# Worked Questions on a Nanobody Facing a RelE-Family Toxin

The target is an addiction module toxin of the RelE/StbE family from the bacterium Cruoricaptor ignavus. RelE-type toxins typically slow growth by cutting messenger RNA during translation.

Target sequence: MAEIEIFWSEIAINQRKDIVKYWNKRNGNSNYSNRLNRLINKKLNTVKLHPKIGTLIENFDARMLHIENFGLVYQLKTNQVRILAFWDQRQDPEKLLEC

The binder is a nanobody, a single antibody domain that usually grips through three loops, CDR1, CDR2 and CDR3. Residues are numbered straight along each chain, not by an antibody scheme.

Starting design: QVQLVETGGGLVQPGGSLKLSCAASGSTSGIFSYGWYRQAPGKQRELVATMLLGVITYSEDSVKGRFTISRDNAKNTVYLQMNSLKPEDTAVYYCNAYSSDGGVEEYWGQGTQVTVSS

Co-folded model of the target and the binder:
């Protein structure tokens, strides 16, 4: 079986880093961000096994799924899952990119 | 609920330019993707350009270099700048959006006619 690799875009990496920074500062510890990172890894392992589980977003040829209150948008490429975006769905997604 | 309204269509000569607008109203804070589609008579609706989270953009090869998707500062209006227009660009142009409110919801506008003719 072909092994599927996870690739995080530069934008998505920065979004993830900003979210971790926000919750660490807000809580004064890393407990939530560590839990969030475990949930992300678990969900991405599920995507490796079932790449089409996300809801199709035809206008970008991509799929979206949820990790708690966060949206994750990814594309399927040959042997690769490309993470395009990761953001808090309770906030305006474009505000998070302004950081 | 989100409402999308397209404006800016019209009749233009080959080589001309138009700027389409898509105004979003209602519960717009959840919108994470905008798209422009077009449908020519007797053809299927086709994707033209998209914007994800206001910064990641894509244009189809047939319009690349001629059409540019952008947005206003308030982030509630998305534009399609169309330059070097050709007769084959004649179509009804539709705005679409995806919102994360209540899962993943898709919205469409009513369309605006673009006609490129001498």
């Amino acid at each position: 079986m072909a092994e599927i690799e996870i690739f995080w875009s530069e934008i998505a990496i920065n979004q993830r880093k900003d979210i971790v920074k926000y919750w660490n500062k807000r809580n004064g510890n890393s407990n939530y961000s560590n839990r969030l990172n475990r949930l992300i890894n678990k969900k991405l392992n599920t995507v490796k096994l079932h790449p089409k589980i996300g809801t199709l977003i035809e206008n970008f040829d991509a799929r979206m799924l949820h990790i708690e209150n966060f949206g994750l948008v990814y594309q399927l490429k040959t042997n690769q899952v490309r993470i395009l975006a990761f953001w808090d769905q309770r906030q305006d997604p474009e505000k998070l990119l302004e950081c | 609920q989100v409402q999308l309204v397209e404006t800016g269509g019209g009749l233009v000569q080959p080589g001309g330019s138009l700027k389409l607008s898509c105004a979003a109203s209602g519960s717009t804070s959840g919108i994470f993707s905008y798209g422009w589609y077009r449908q020519a008579p007797g053809k299927q609706r086709e994707l033209v350009a998209t914007m994800l989270l206001g910064v990641i953009t894509y244009s189809e090869d047939s319009v690349k270099g001629r059409f540019t998707i952008s947005r206003d500062n308030a982030k509630n209006t998305v534009y399609l700048q169309m330059n070097s227009l050709k007769p084959e660009d004649t179509a009804v142009y539709y705005c679409n959006a995806y919102s994360s409110d209540g899962g993943v919801e898709e919205y469409w506008g009513q369309g605006t006619q673009v006609t490129v003719s001498s």

All structures here are computed, and so is every verdict on whether a mutation raises, lowers or preserves binding; nothing is measured.

In the starting model, the binder covers a largely nonpolar face of the toxin. From CDR1, binder Phe32 sits among target Ile57, Met64, Val73, Trp87 and Pro93, while Ser33 hydrogen-bonds to target Asn59. From CDR2, Leu52 and Leu53 reach Phe60, Leu84, Trp87 and Leu97, and the Thr50 side chain hydrogen-bonds to the backbone of Asn59. From CDR3, Tyr98 lies against Ile57 and Asn59, and Val104 meets Thr55 and Met64. At the edge, framework residues Arg71 and Lys75 form salt bridges with target Glu94 and Glu98. This design is the first "current lead", and each variant below is compared with the lead of its moment.

## 1. S29G and Y98D

Q: Sorry for my English, but I want to ask: after the S29G and Y98D mutations, is the binding to the target predicted to go down?

A: Yes, predicted binding goes down, and the current lead stays. In the lead, CDR3 Tyr98 rests on target Ile57 and Asn59, and its side chain hydrogen-bonds to the backbone of Glu58. CDR1 Ser29 only grazes Gln91, Asp92 and Pro93. Neither replacement is placed reliably by the model. A likely reason is that aspartate, small and charged, cannot replace tyrosine's broad aromatic surface, though S29G is not tested apart from it.

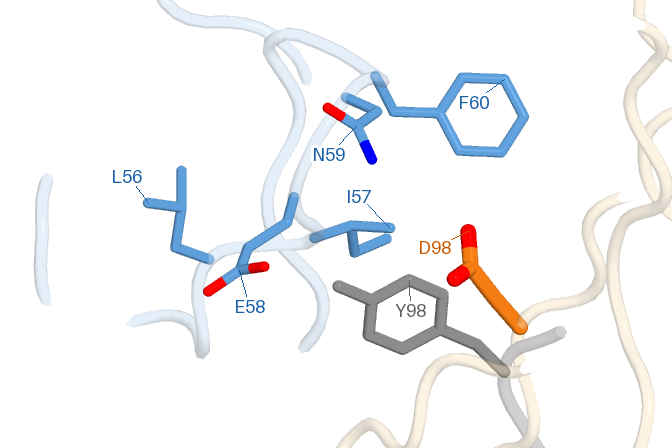
Y98D in close-up, with the old side chain gray, the new one orange and target residues Ile57, Glu58 and Asn59 among those in blue. In every panel, a dashed line is a polar contact in that particular model; some don't hold up in repeat predictions, and the text doesn't count them.

## 2. S29D and V104Q

Q: Does the pair S29D and V104Q strengthen how the binder is predicted to hold onto the target?

A: No, predicted binding gets weaker, and the lead is unchanged. CDR3 Val104 normally sits against target Thr55 and Met64; Ser29 again has only marginal contact. The model cannot settle where Gln104 or Asp29 goes. Polar glutamine probably suits the neighborhood of Met64 less well than nonpolar valine, but the two mutations share the result.

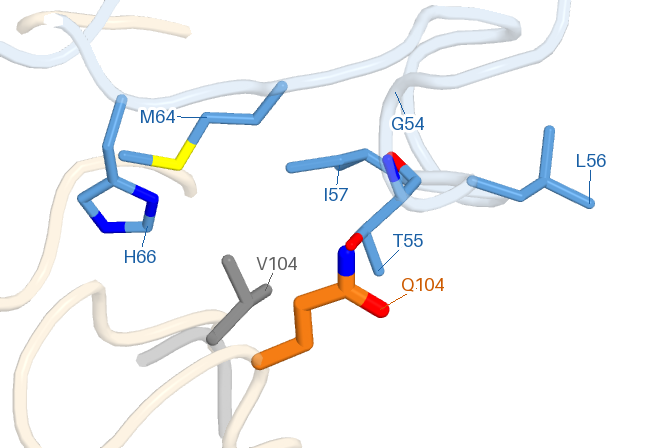
V104Q laid onto the earlier design's pose, near target residues Thr55, Met64 and His66.

## 3. Y34I and S100N

Q: I'd welcome your opinion on whether Y34I with S100N pushes the predicted affinity of the binder up or down.

A: Down, so neither mutation is kept. CDR1 Tyr34 lies at the margin, lightly touching target Asn59 and Glu94, while CDR3 Ser100 rests on Gln89. In the variant, both new side chains lack a dependable position. The old contacts are modest, and they do not explain the loss or show which mutation matters more.

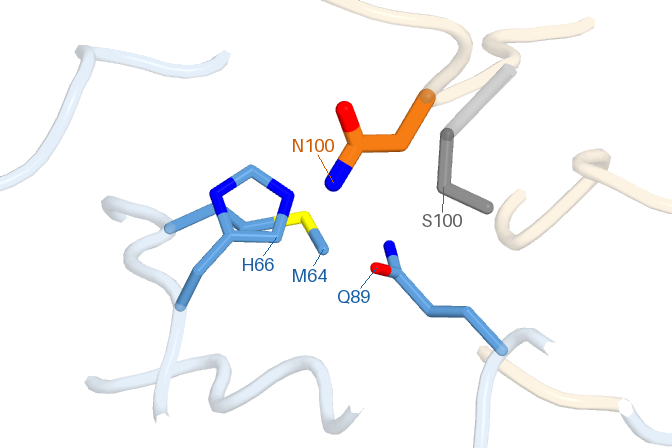
S100N in close-up, with target residues Met64, His66 and Gln89.

## 4. I31K and S100N

Q: If I31K and S100N were made together, would predicted binding to the target suffer?

A: Yes, it would be expected to suffer, and the current lead remains. S100N returns with a new partner. CDR1 Ile31 has only a faint contact with target Pro93, and Ser100 still starts out against Gln89. The model is unsure of both Lys31 and Asn100. S100N is now present in two weaker variants, which counts against it without isolating it; the contacts alone give no firm cause.

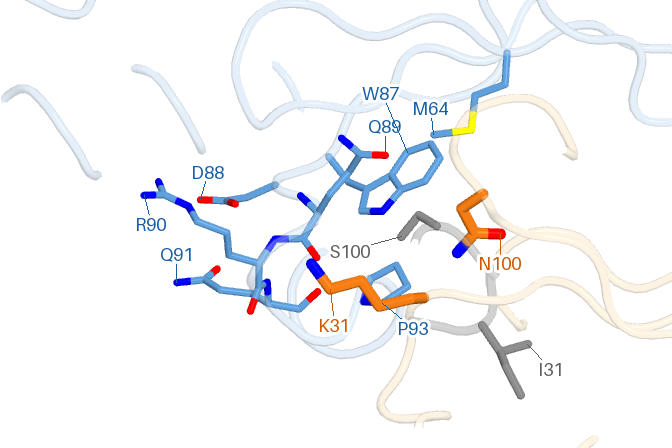
S100N and I31K laid onto the earlier design's pose, with target residues including Gln89, Gln91 and Pro93.

## 5. T50K and L53M

Q: Sorry for my English, but I want to ask: with T50K and L53M in CDR2, does the predicted binding go down?

A: Yes, it goes down, and neither change is carried forward. Thr50 touches target Asn59 and Phe60, and its side chain hydrogen-bonds to the Asn59 backbone. Leu53 fills a nonpolar area formed by Ala85, Trp87, Pro93 and Leu97. Neither Lys50 nor Met53 gets a trustworthy placement. Lysine's length and charge may fit poorly where a small threonine sits, but the cost of L53M cannot be separated out.

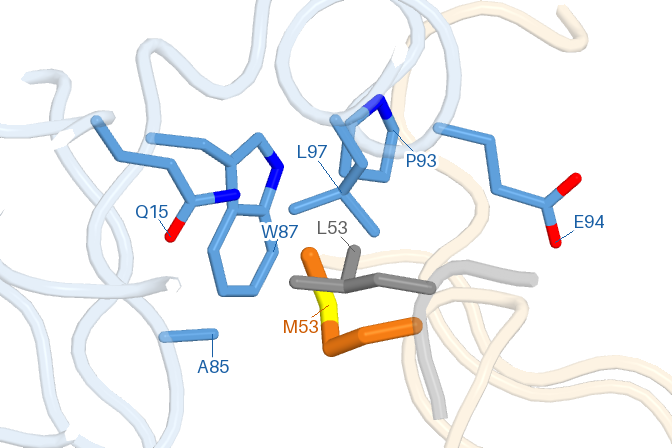
L53M in close-up, with target residues including Ala85, Trp87, Pro93 and Leu97.

## 6. F32Y and G103Y

Q: Does combining F32Y with G103Y strengthen the predicted hold on the target?

A: No, the hold is predicted to weaken, and the lead stands. CDR1 Phe32 is surrounded by target Ile57, Met64, Val73, Trp87 and Pro93, while CDR3 Gly103 only brushes His66. The modelled positions of both new tyrosines are unreliable. Tyr32 keeps an aromatic ring but adds a polar hydroxyl, which may be unwelcome among such nonpolar neighbors; G103Y could also contribute.

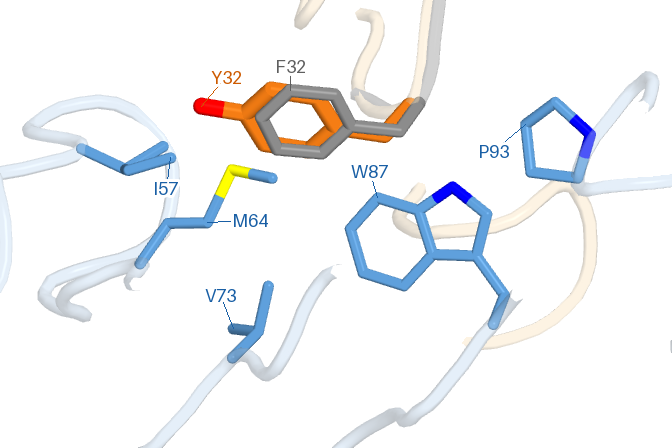
F32Y laid onto the earlier design's pose, among target residues Ile57, Met64, Val73, Trp87 and Pro93.

## 7. S33A and G103Y

Q: I'd welcome your opinion: do S33A and G103Y push the predicted affinity up or down?

A: Down, and the current lead holds its place. CDR1 Ser33 starts with a hydrogen bond to target Asn59, and Gly103 again has only a light touch on His66. The model places neither Ala33 nor Tyr103 with confidence. Alanine has no hydroxyl, so it cannot keep serine's side-chain hydrogen bond, a plausible part of the loss. G103Y has now accompanied two weaker variants, never alone.

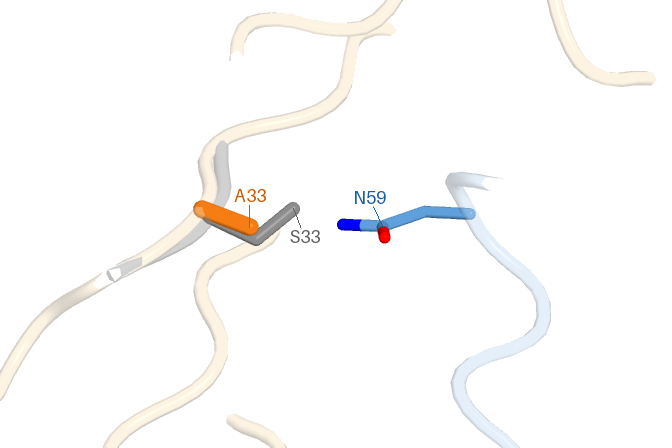
S33A laid onto the earlier design's pose, facing target residue Asn59.

## 8. V55Y and I56L

Q: If V55Y and I56L were made, would predicted binding to the target suffer?

A: No, predicted binding improves, and both mutations enter the new current lead. In CDR2, Val55 touches only target Leu97, whereas Tyr55 reaches both Leu97 and Ile11. Ile56 contacts Ile11 and Phe60; Leu56 keeps Phe60 only. Elsewhere, Ser100 gains contact with Met64. Tyrosine's larger surface probably helps at position 55, though the pair is judged as a unit.

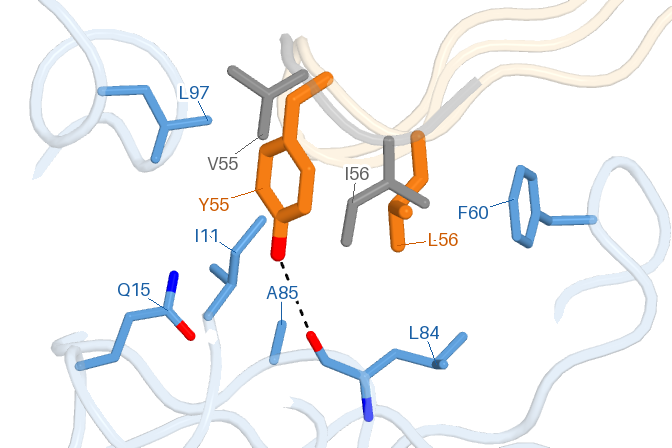
V55Y and I56L in close-up, with target residues including Ile11, Phe60 and Leu97.

## 9. L52S and Y55F

Q: Sorry for my English, but I want to ask: does the predicted binding go down after L52S and Y55F?

A: Yes, it goes down by a large margin, and the lead keeps Leu52 and Tyr55. Leu52 lies against target Phe60, Val73 and Leu84, while Tyr55 spans Ile11 and Leu97. Both replacements lack a settled modelled position. Small, polar serine would be expected to give up much of leucine's nonpolar contact. Whether losing the tyrosine hydroxyl also hurts remains open.

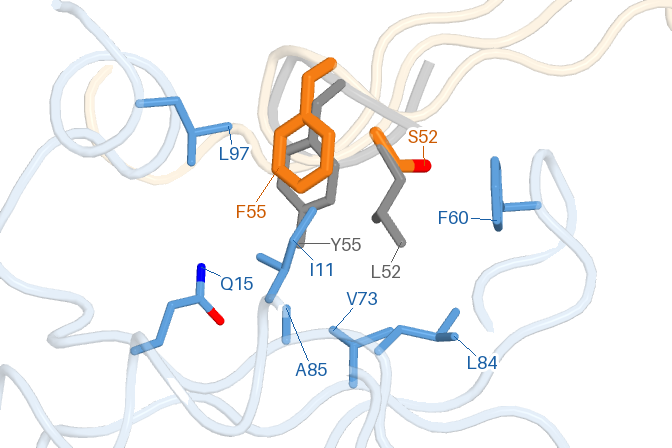
Y55F and L52S laid onto the earlier design's pose, with target residues including Ile11, Phe60, Val73 and Leu97.

## 10. F32Y and G54A

Q: Does F32Y, now paired with G54A, strengthen how the binder is predicted to hold the target?

A: No, predicted binding is far weaker, and the lead does not change. Phe32 sits against target Ile57, Met64 and Trp87; CDR2 Gly54 merely skims Glu94 and Leu97. The model gives no firm location for Tyr32 or Ala54. The added hydroxyl on a ring in nonpolar surroundings is again a reasonable suspect, but G54A may share the blame.

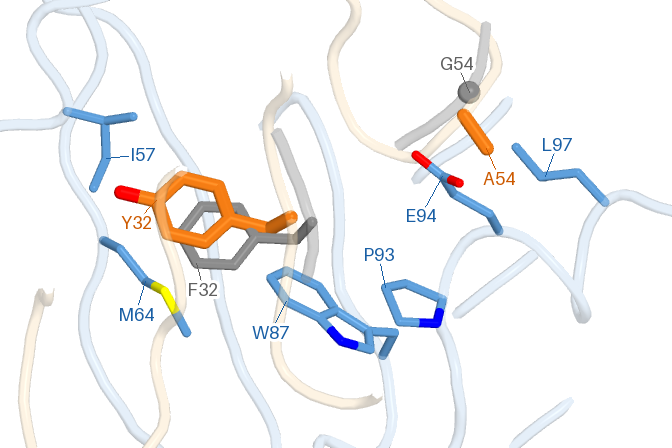
F32Y and G54A laid onto the earlier design's pose, with target residues including Ile57, Met64, Trp87 and Leu97.

## 11. S33V and D101G

Q: I'd welcome your opinion on whether S33V and D101G push the binder's predicted affinity up or down.

A: Up, and both mutations join the current lead. Ser33 has a hydrogen bond to target Asn59; Val33 instead makes contact with Ile57, Asn59 and Phe60. CDR3 residue 101 has no lasting target contact before or after. Framework Tyr37 gains a hydrogen bond to Asn59, while Thr50 loses the one to that residue's backbone and Ser100 loses its contacts with Met64 and Gln89. Valine's nonpolar bulk probably compensates for serine's lost bond, although D101G is not isolated.

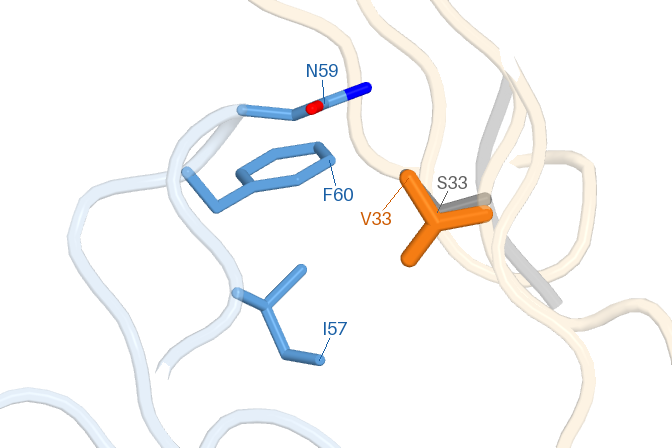
S33V in close-up, with target residues Ile57, Asn59 and Phe60.

## 12. L53R and V104F

Q: If L53R and V104F were made, would the predicted binding suffer?

A: Yes, it would suffer badly, and the lead is retained. CDR2 Leu53 rests against target Trp87 and Pro93, and CDR3 Val104 against Thr55 and Met64. Neither Arg53 nor Phe104 has a dependable modelled position. Placing arginine's charge where leucine meets nonpolar side chains is a likely cost; the share due to V104F is unknown.

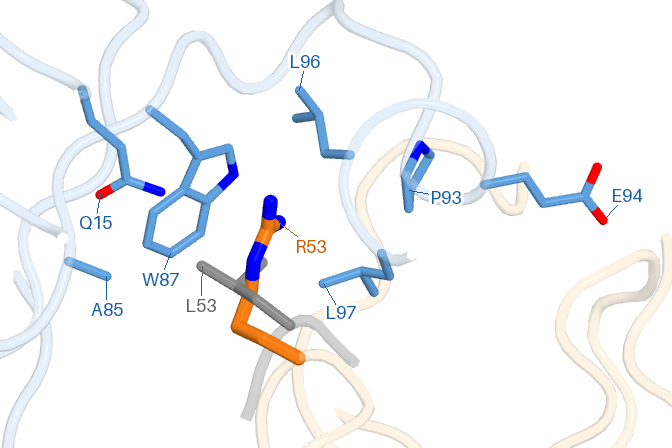
L53R in close-up, with target residues including Trp87, Pro93, Glu94 and Leu97.

## 13. I31G and L53G

Q: Sorry for my English, but I want to ask: if I31G and L53G are made, is binding predicted to go down?

A: Yes, it drops sharply, and the current lead survives intact. Ile31 has no stable contact with the target in this lead, but Leu53 still covers Trp87 and Pro93. The model leaves both glycines without a reliable placement. Glycine has no side chain to cover that nonpolar surface, which fits the large loss, though I31G is part of the same variant.

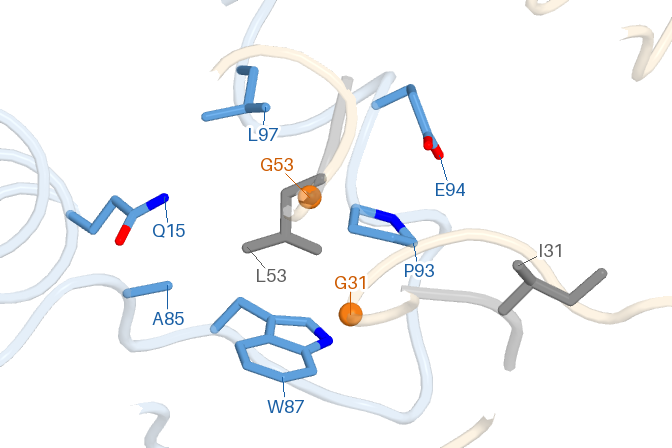
L53G and I31G laid onto the earlier design's pose, with target residues including Trp87, Pro93 and Leu97.

## 14. F32L and T50K

Q: Does the F32L and T50K variant strengthen the predicted grip on the target?

A: No, the grip is predicted to weaken, and neither mutation is kept. Phe32 contacts target Ile57, Met64, Val73 and Trp87; Leu32 keeps only Ile57 and Trp87. Lys50 retains a hydrogen bond to Asn59 and contact with Phe60, but no longer rests against Asn59. The whole pose shifts: Val33 loses Ile57, Asn59 and Phe60, while Ser29, Leu52 and Leu53 pick up Gln91, Ile57 and Val73 respectively. Leucine lacks phenylalanine's aromatic ring, which may explain part of the loss.

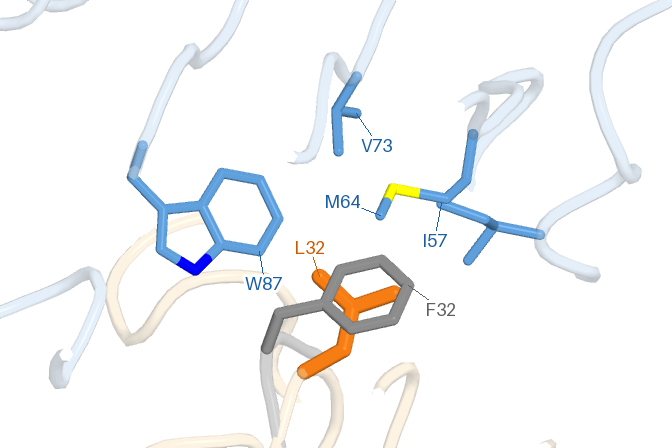
F32L in close-up, with target residues Ile57, Met64, Val73 and Trp87.

## 15. Y34F and L53F

Q: I'd welcome your opinion: do Y34F and L53F push the predicted affinity up or down?

A: Neither direction, it seems; predicted binding is about the same, and the lead continues without these mutations. Phe34 keeps Tyr34's slight touch on target Asn59. Leu53 contacts Trp87 and Pro93, while Phe53 contacts Ala85, Trp87 and Leu96. Around Asn59, Val33 loses its contact, Tyr37 loses its hydrogen bond, and Thr50 switches to bonding with the backbone. Phenylalanine is also large and nonpolar, which may be why position 53 tolerates it.

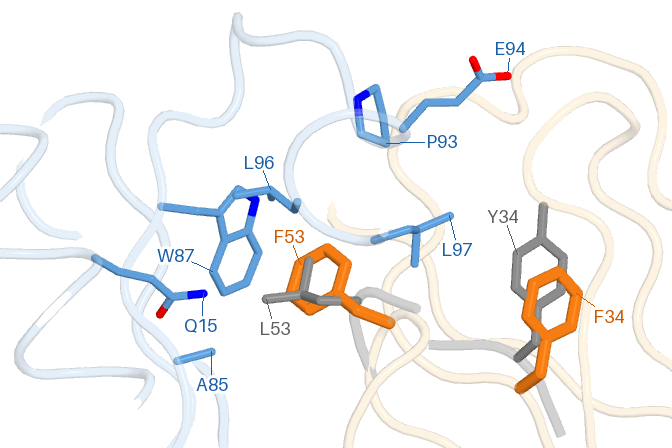
L53F and Y34F in close-up, with target residues including Ala85, Trp87, Pro93 and Leu96.

## 16. G54N and Y58K

Q: If G54N and Y58K were made, would binding be predicted to suffer?

A: No, predicted binding improves, and both mutations are carried into the lead. CDR2 Tyr58 only skims target Phe60, whereas Lys58 lies against it and hydrogen-bonds through its side chain to the backbone of Asn59. Asn54 has light contact with Glu94 and Leu97, where Gly54 touches Glu94 alone. Lysine's long, polar side chain plausibly accounts for the new bond, but the gain belongs to the pair.

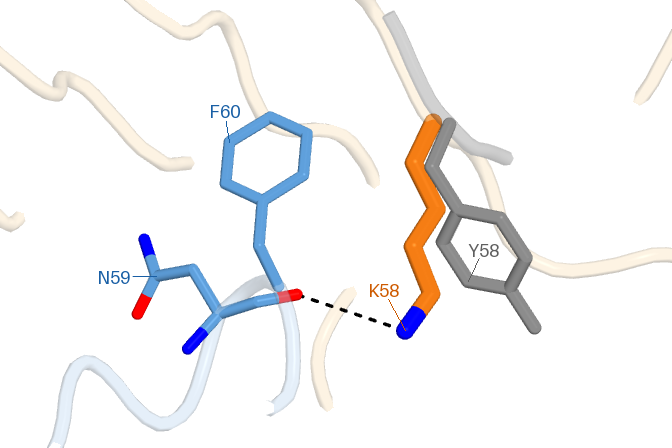
Y58K in close-up, with target residues Asn59 and Phe60.

## The design that finishes in front

The last variant is the overall best, predicted to bind far better than the starting design. It carries S33V, G54N, V55Y, I56L, Y58K and D101G.

Final design: QVQLVETGGGLVQPGGSLKLSCAASGSTSGIFVYGWYRQAPGKQRELVATMLLNYLTKSEDSVKGRFTISRDNAKNTVYLQMNSLKPEDTAVYYCNAYSSGGGVEEYWGQGTQVTVSS

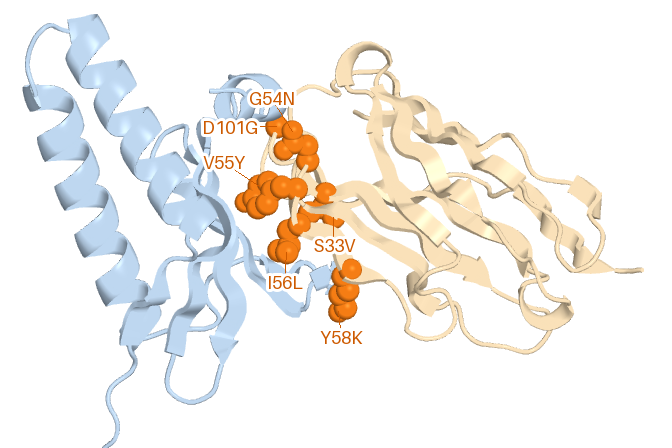
The whole final complex, with the target pale blue, the binder pale orange and the side chains that differ from the start shown as orange spheres.

## What this target wants from a binder

Confidence in the final modelled interface is only moderate, so these lessons describe what the predictions favor.

The center wants nonpolar side chains. Binder Phe32 meets target Ile57, Met64, Val73 and Trp87, and every variant with Tyr or Leu there is weaker, always alongside another mutation. Position 53 favors a large nonpolar residue: Leu is kept and Phe is tolerated, while variants with Met, Arg or Gly lose. Leu52 covers Phe60, Val73 and Ala85; its one replacement, Ser, belongs to a much weaker pair. Val104 suits Thr55 and Met64 better than Gln or Phe appears to.

Around target Asn59 and Phe60, the predictions favor Val33, Thr50 and Lys58. Ala33 and Lys50 appear only in weaker variants. Tyr98 adds contact with Ile57 and Asn59, plus a hydrogen bond to the Glu58 backbone. Tyr55 reaches Ile11 and Leu97, and in the final model also hydrogen-bonds to Gln15.

What to avoid, then, is charge or lost bulk against the nonpolar center, with Asp98, Arg53 and Gly53 as the warnings. Ser100 is best left alone, since both variants with Asn there lose. Because every variant pairs two mutations, each of these preferences would need a single-mutation test to be secure.